Reading a minibinder's interface with a DUF6471 protein

The starting design is a helical minibinder of 73 residues that rests its second and third helices against a DUF6471 domain-containing protein from Gammaproteobacteria. Every structure and outcome described here is a computational prediction, and none has been measured.

Target sequence: MNPDQNIKNRHSLSPYKLAITRYIRSSLALKGMKYEDLSMALDKKGICMTPENLRSKTHKGMFSADLFAVIVDVLELEDTALQEILKQVKNV

Starting binder sequence: NPGEMTKEEIKRVLEEAIAEAGRMPGEAPRMARKLLILLLEMVEDYPPTTPEVARRGNYILGRQTRKLMKAVS

On the binder's helix 2, M31, L35, L38, L39 and M42 cover a largely nonpolar target surface that includes Y16, I20, F68, L82 and L86. In the following loop, binder Y46 lies against target residues 62 to 64, and T49 hydrogen-bonds to target D66. Helix 3 runs past the target's I47, A69, E78, L82 and Q83. Each mutant is compared with the reference, meaning the best design so far, beginning with this one.

1. Q: True or false: T65→I, in binder helix 3, strengthens predicted binding. A: True, modelled binding improves. Threonine only grazes target L82, and isoleucine does the same, so direct contacts do not explain the gain. Binder L68 does newly reach target L86, and the more nonpolar side chain may help the helix settle. The mutation is carried forward into the new reference.

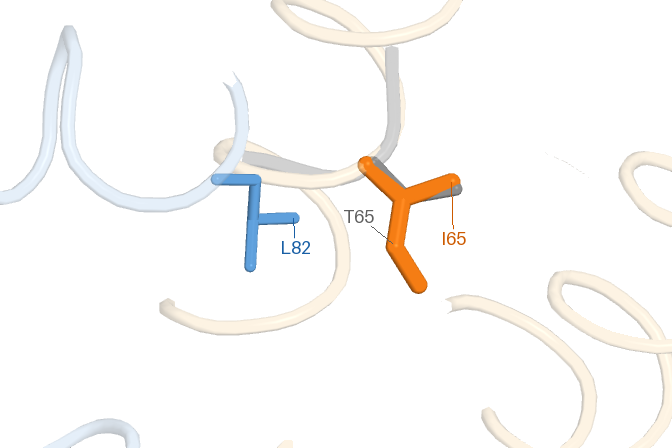
T65→I beside target L82, with the old side chain in gray, the new one in orange and target residues in blue. In every panel, a dashed line is a polar contact in that particular model; the text goes by what most predictions agree on, which may be fewer bonds.

2. Q: After L35→E, in helix 2, is the binder predicted to bind more or less avidly? A: Less avidly, it seems. Leucine nestles among target Y16, I20, L82, I85 and L86, whereas glutamate keeps only L82 and L86. The pose shifts, and binder E27 loses its salt bridge to target K90. A charged group is probably a poor substitute for leucine in such oily surroundings.

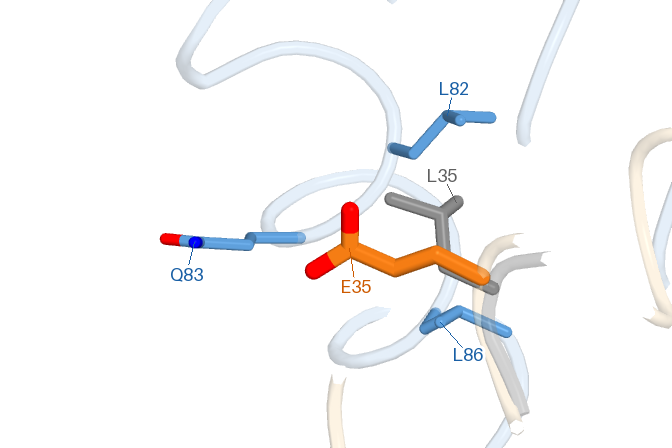
L35→E with target L82, Q83 and L86, the old binder laid onto the new pose.

3. Q: Does L35→A leave the predicted affinity intact? A: No, computed affinity drops sharply, further than with glutamate. Alanine likewise gives up target Y16, I20 and I85, and binder M31 parts from target Y16 and V89. Since both replacements lose ground, this position appears to need nonpolar bulk as well as freedom from charge.

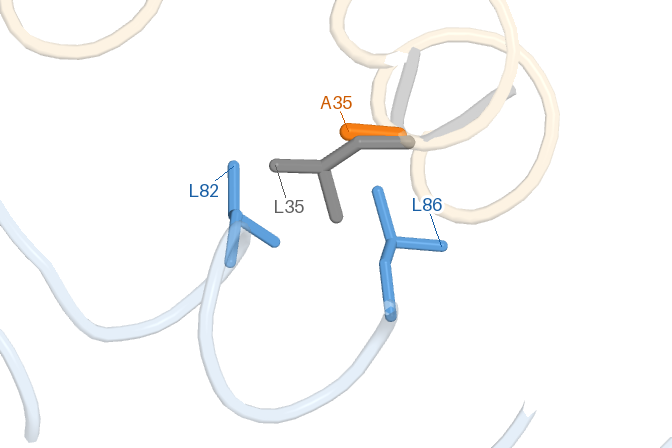
L35→A with target L82 and L86, the old binder laid onto the new pose.

4. Q: Is the R56→M mutant, changed in helix 3, a predicted improvement over the reference? A: No, it is on par. Arginine sits near the like charge of target K45, while methionine removes that pairing and touches target V70. Both changes sound helpful, but the repulsion may be mild to begin with, as it often is where water can screen charges. The reference keeps arginine.

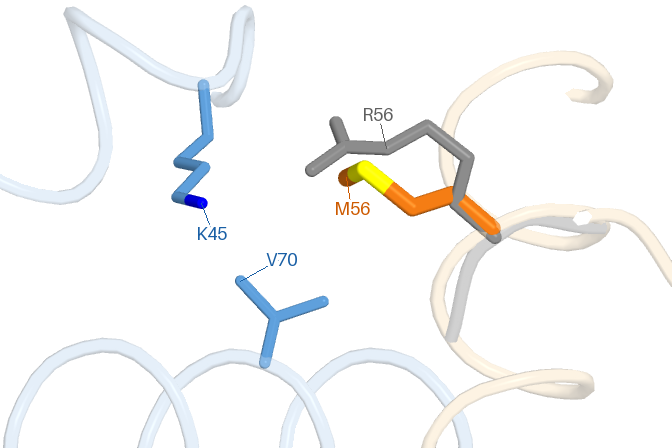
R56→M with target K45 and V70.

5. Q: True or false: L39→W, in helix 2, strengthens predicted binding. A: False; modelled binding gets much weaker. Tryptophan keeps leucine's contacts with target F68 and L82 and adds I20. However, nearby binder M42 loses its touch on target S64 and its backbone hydrogen bond to A65. The large ring probably crowds a site that leucine already fills.

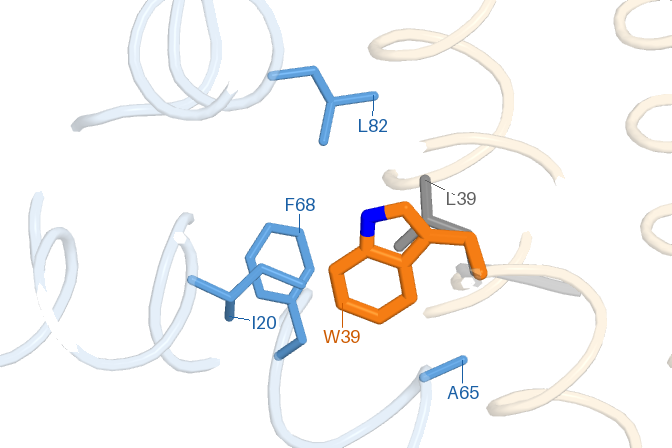
L39→W with target I20, A65, F68 and L82.

6. Q: After M42→D, late in helix 2, is the binder expected to bind more or less avidly? A: Less avidly, it seems. Methionine lies against target I20, F63, S64, A65 and F68, with a backbone-to-backbone hydrogen bond to A65. Aspartate stays by S64 and A65, hydrogen-bonds to the A65 backbone and forms a salt bridge with target K17. That apparently cannot repay the loss of nonpolar contact with I20 and both phenylalanines.

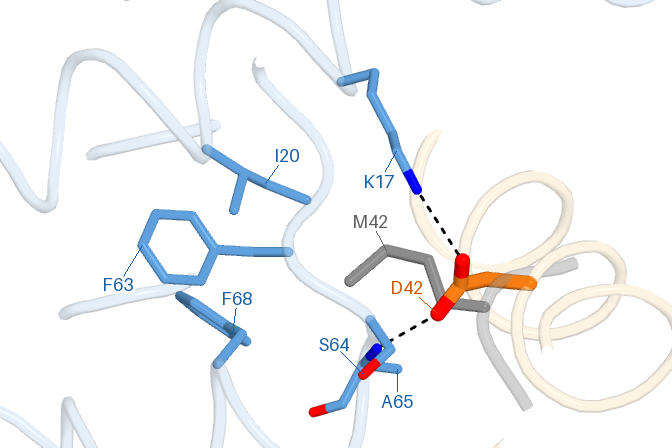
M42→D with target K17, I20, F63, S64, A65 and F68.

7. Q: Does L68→Y, in helix 3, leave the predicted affinity intact? A: No, computed affinity drops. Tyrosine meets the same target residues as leucine: L82, Q83 and L86. The losses are around it, where binder L39, K67 and A71 part from target L82, D79 and Q83, respectively. The longer, rigid side chain may prop the surfaces apart.

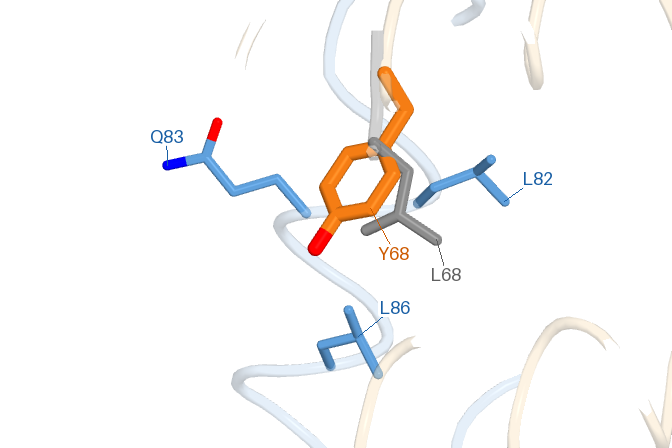
L68→Y with target L82, Q83 and L86.

8. Q: Is the M42→E mutant a predicted improvement over the reference? A: No, it is a large step backward. Of methionine's target partners, glutamate retains only F63, with neither the hydrogen bond to A65 nor the salt bridge that aspartate makes. Binder L39 and L61 also lose target F68. Both acidic mutants suggest that this site favors a nonpolar side chain.

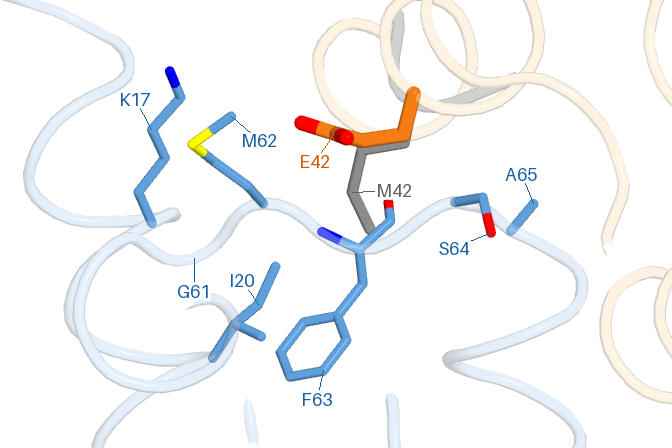
M42→E with target K17, I20 and G61 through A65.

9. Q: True or false: K34→R, in helix 2, strengthens predicted binding. A: False; modelled binding is essentially unchanged. Lysine hydrogen-bonds to target S12 and leans on L13 and Y16, while arginine keeps only Y16. The bond to S12 therefore seems to contribute little. Lysine stays in the reference.

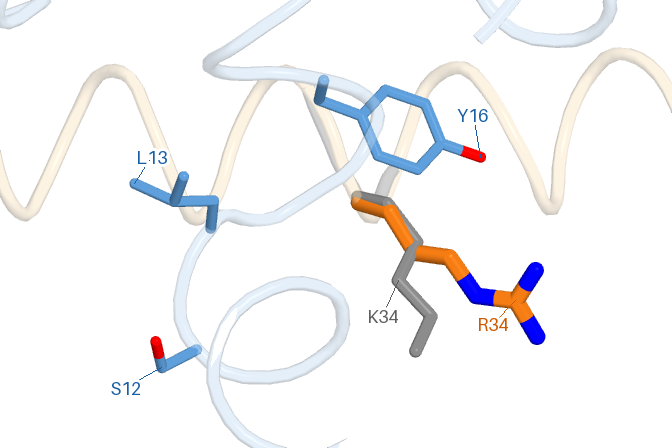
K34→R with target S12, L13 and Y16.

10. Q: After V53→T, in helix 3, is the binder predicted to bind more or less avidly? A: Apparently neither; binding looks unchanged. Threonine has nearly the shape of valine, with a hydroxyl replacing a methyl, and both rest against target I47. The spot seems to tolerate some polarity, but the mutation is not carried forward.

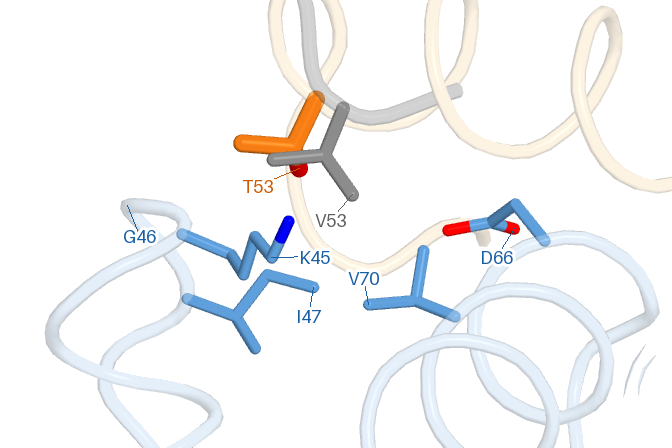
V53→T with target K45, G46, I47, D66 and V70.

11. Q: Does L61→T, in helix 3, leave the predicted affinity intact? A: No, computed affinity falls steeply. Leucine touches target F68, but the threonine mutant cannot be placed reliably on the target, so its contacts are unknown. A shorter, polar, beta-branched side chain might leave F68 poorly covered or unsettle the binder's own helices.

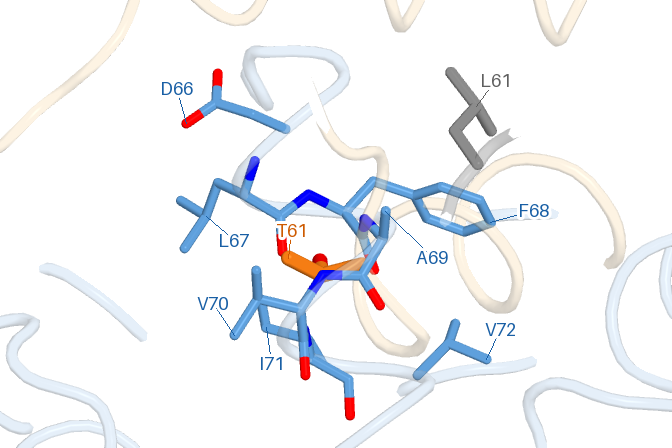
L61→T with target D66 through V72, the mutant laid onto the reference's pose.

12. Q: Is the K34→L mutant a predicted improvement over the reference? A: No, it is on par. Leucine cannot make lysine's hydrogen bond to target S12, but it keeps L13 and Y16 and reaches I7. Together with the arginine mutant, this suggests that neither the bond nor a positive charge is required here. The reference is unchanged.

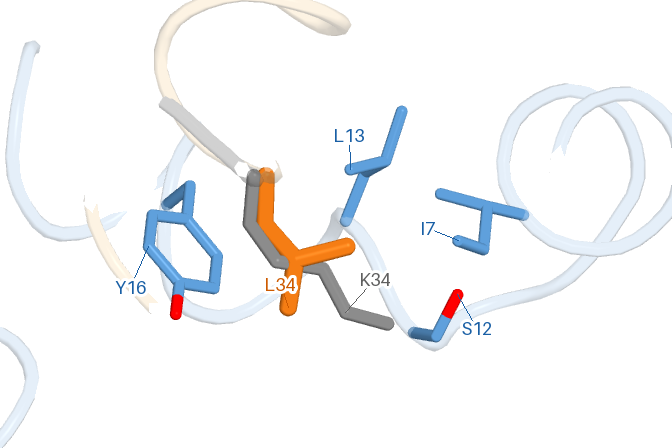
K34→L with target I7, S12, L13 and Y16.

13. Q: True or false: L38→V, in helix 2, strengthens predicted binding. A: False; modelled binding stays about the same. Leucine contacts target Y16, K17 and I20, whereas the shorter valine contacts L13 and K17. Meanwhile, binder I37 meets target L13, and binder E41 forms a salt bridge with target K17, which may offset the losses. Leucine is retained.

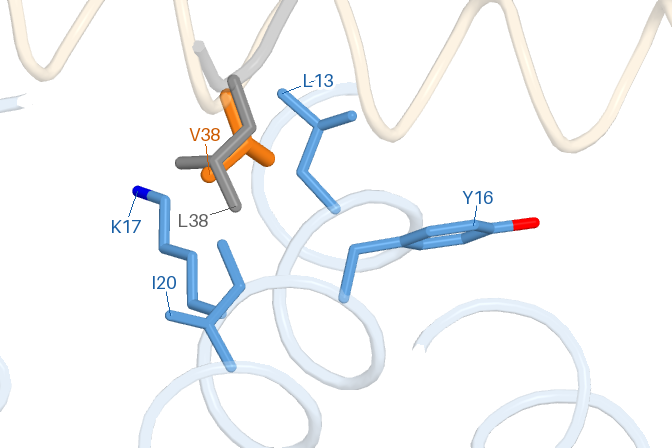
L38→V with target L13, Y16, K17 and I20.

14. Q: After I37→M, in helix 2, is the binder expected to bind more or less avidly? A: Apparently neither. Isoleucine just brushes target L13, and the longer methionine makes fuller contact with it. Extra contact at this edge of the interface seems to count for little, and the mutation is left behind.

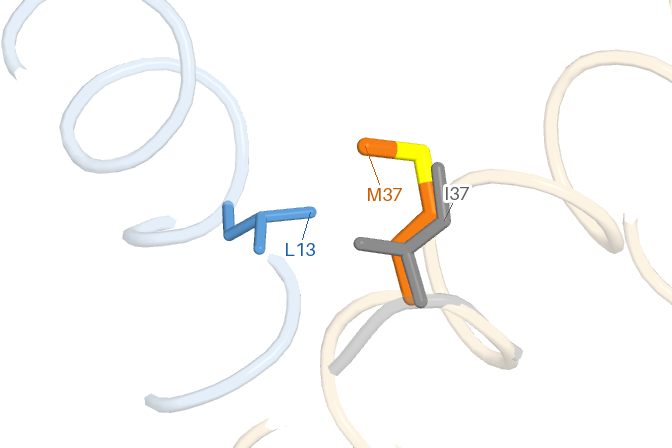
I37→M with target L13.

15. Q: Does L68→P leave the predicted affinity intact? A: No, computed affinity drops sharply. Leucine sits against target L82, Q83 and L86, while the proline mutant yields no trustworthy arrangement of the complex. Proline lacks the backbone NH that a helix relies on, so it probably distorts helix 3. With tyrosine also faring worse, leucine seems to suit both the helix and the space available.

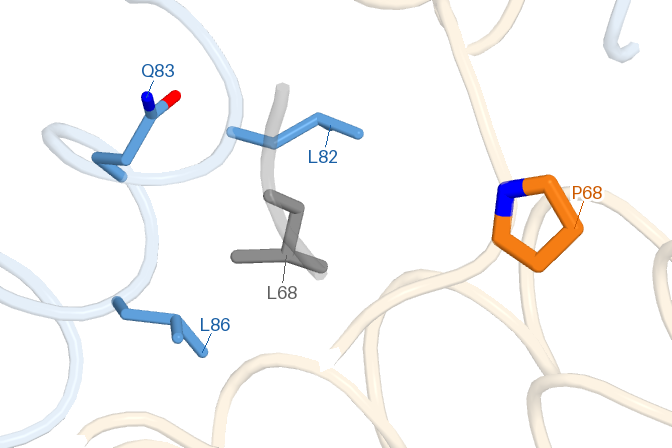
L68→P with target L82, Q83 and L86, the mutant laid onto the reference's pose.

16. Q: Is the Q64→M mutant, changed in helix 3, a predicted improvement over the reference? A: Yes, an improvement. Glutamine touches target E78 and L82. Methionine keeps both and also reaches F68, A69 and V72, while binder V53 and I60 gain contact with target V70. A flexible nonpolar chain probably fills this hydrophobic patch better than an amide can. The mutation joins T65→I in the new reference.

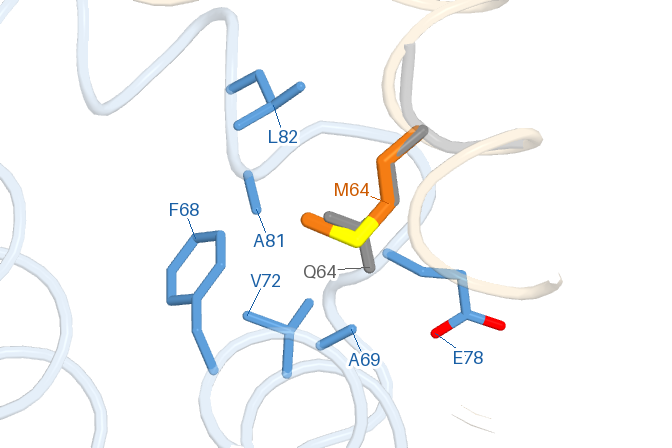
Q64→M with target F68, A69, V72, E78, A81 and L82.

17. Q: True or false: K67→A, in helix 3, strengthens predicted binding. A: False; modelled binding is essentially unchanged. Lysine's salt bridge to target D79 disappears, and alanine hydrogen-bonds through its backbone to target Q83. Binder R63 now forms salt bridges with target E78 and D79, perhaps compensating. The reference keeps lysine.

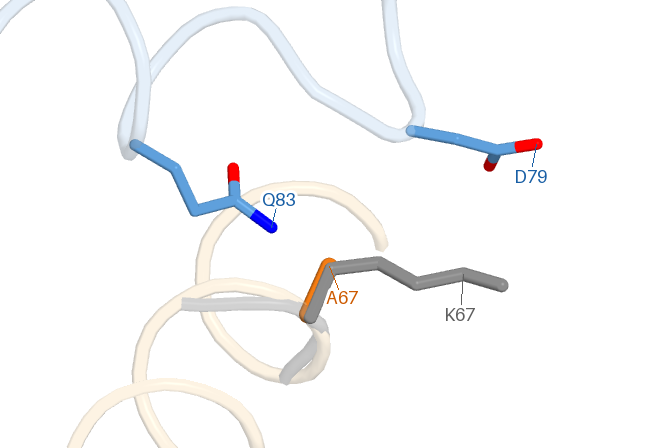
K67→A with target D79 and Q83.

18. Q: After A28→I, early in helix 2, is the binder predicted to bind more or less avidly? A: Apparently neither; binding looks unchanged. Alanine only skims target L86, and isoleucine only skims L86 and K90. The added bulk seems to find no pocket to fill, and the reference stands.

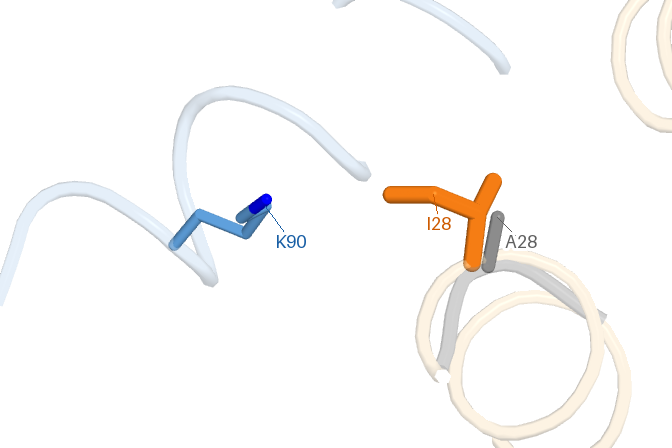
A28→I with target K90.

The best design overall carries T65→I and Q64→M. It is predicted to bind far better than the starting design, and its interface is modelled with confidence.

Final binder sequence: NPGEMTKEEIKRVLEEAIAEAGRMPGEAPRMARKLLILLLEMVEDYPPTTPEVARRGNYILGRMIRKLMKAVS

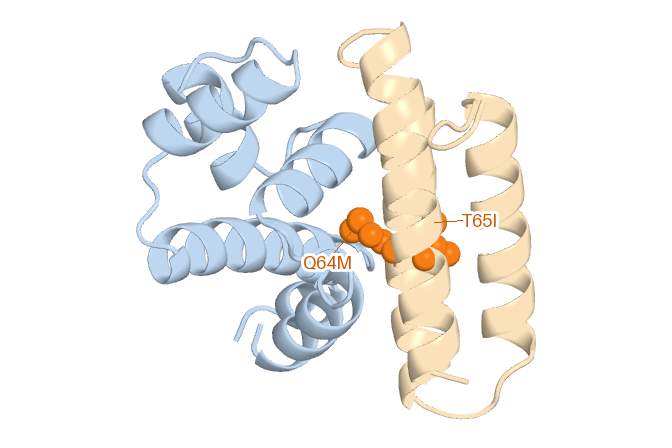
The whole final complex, with the target in pale blue, the binder in pale orange and the side chains that differ from the start as orange spheres.

What this target wants, according to the predictions, is well-fitted nonpolar cover for the surface formed by its Y16, I20, F63, F68, L82, I85 and L86. On binder helix 2, they favor leucine at 35 and 39 and methionine at 42. On helix 3, they favor leucine at 61 and 68, and methionine at 64, where it extends toward target F68, A69 and V72. Isoleucine is preferred to threonine at binder position 65, although the contacts do not show why.

Binder positions 28, 34, 37, 38, 53, 56 and 67 accept the replacements tried with little predicted change, so adding an edge contact or losing a polar one there seems to matter little. The binder's Y46 and T49 contacts and its E27 salt bridge persist in the final design, but those residues are not tested by mutation.

The predictions argue against acidic side chains at binder positions 35 and 42, shrinking 35 to alanine, threonine at 61, tryptophan at 39, and tyrosine or proline at 68. Across this central surface, they favor medium-sized hydrophobic side chains that fill the space without displacing their neighbors.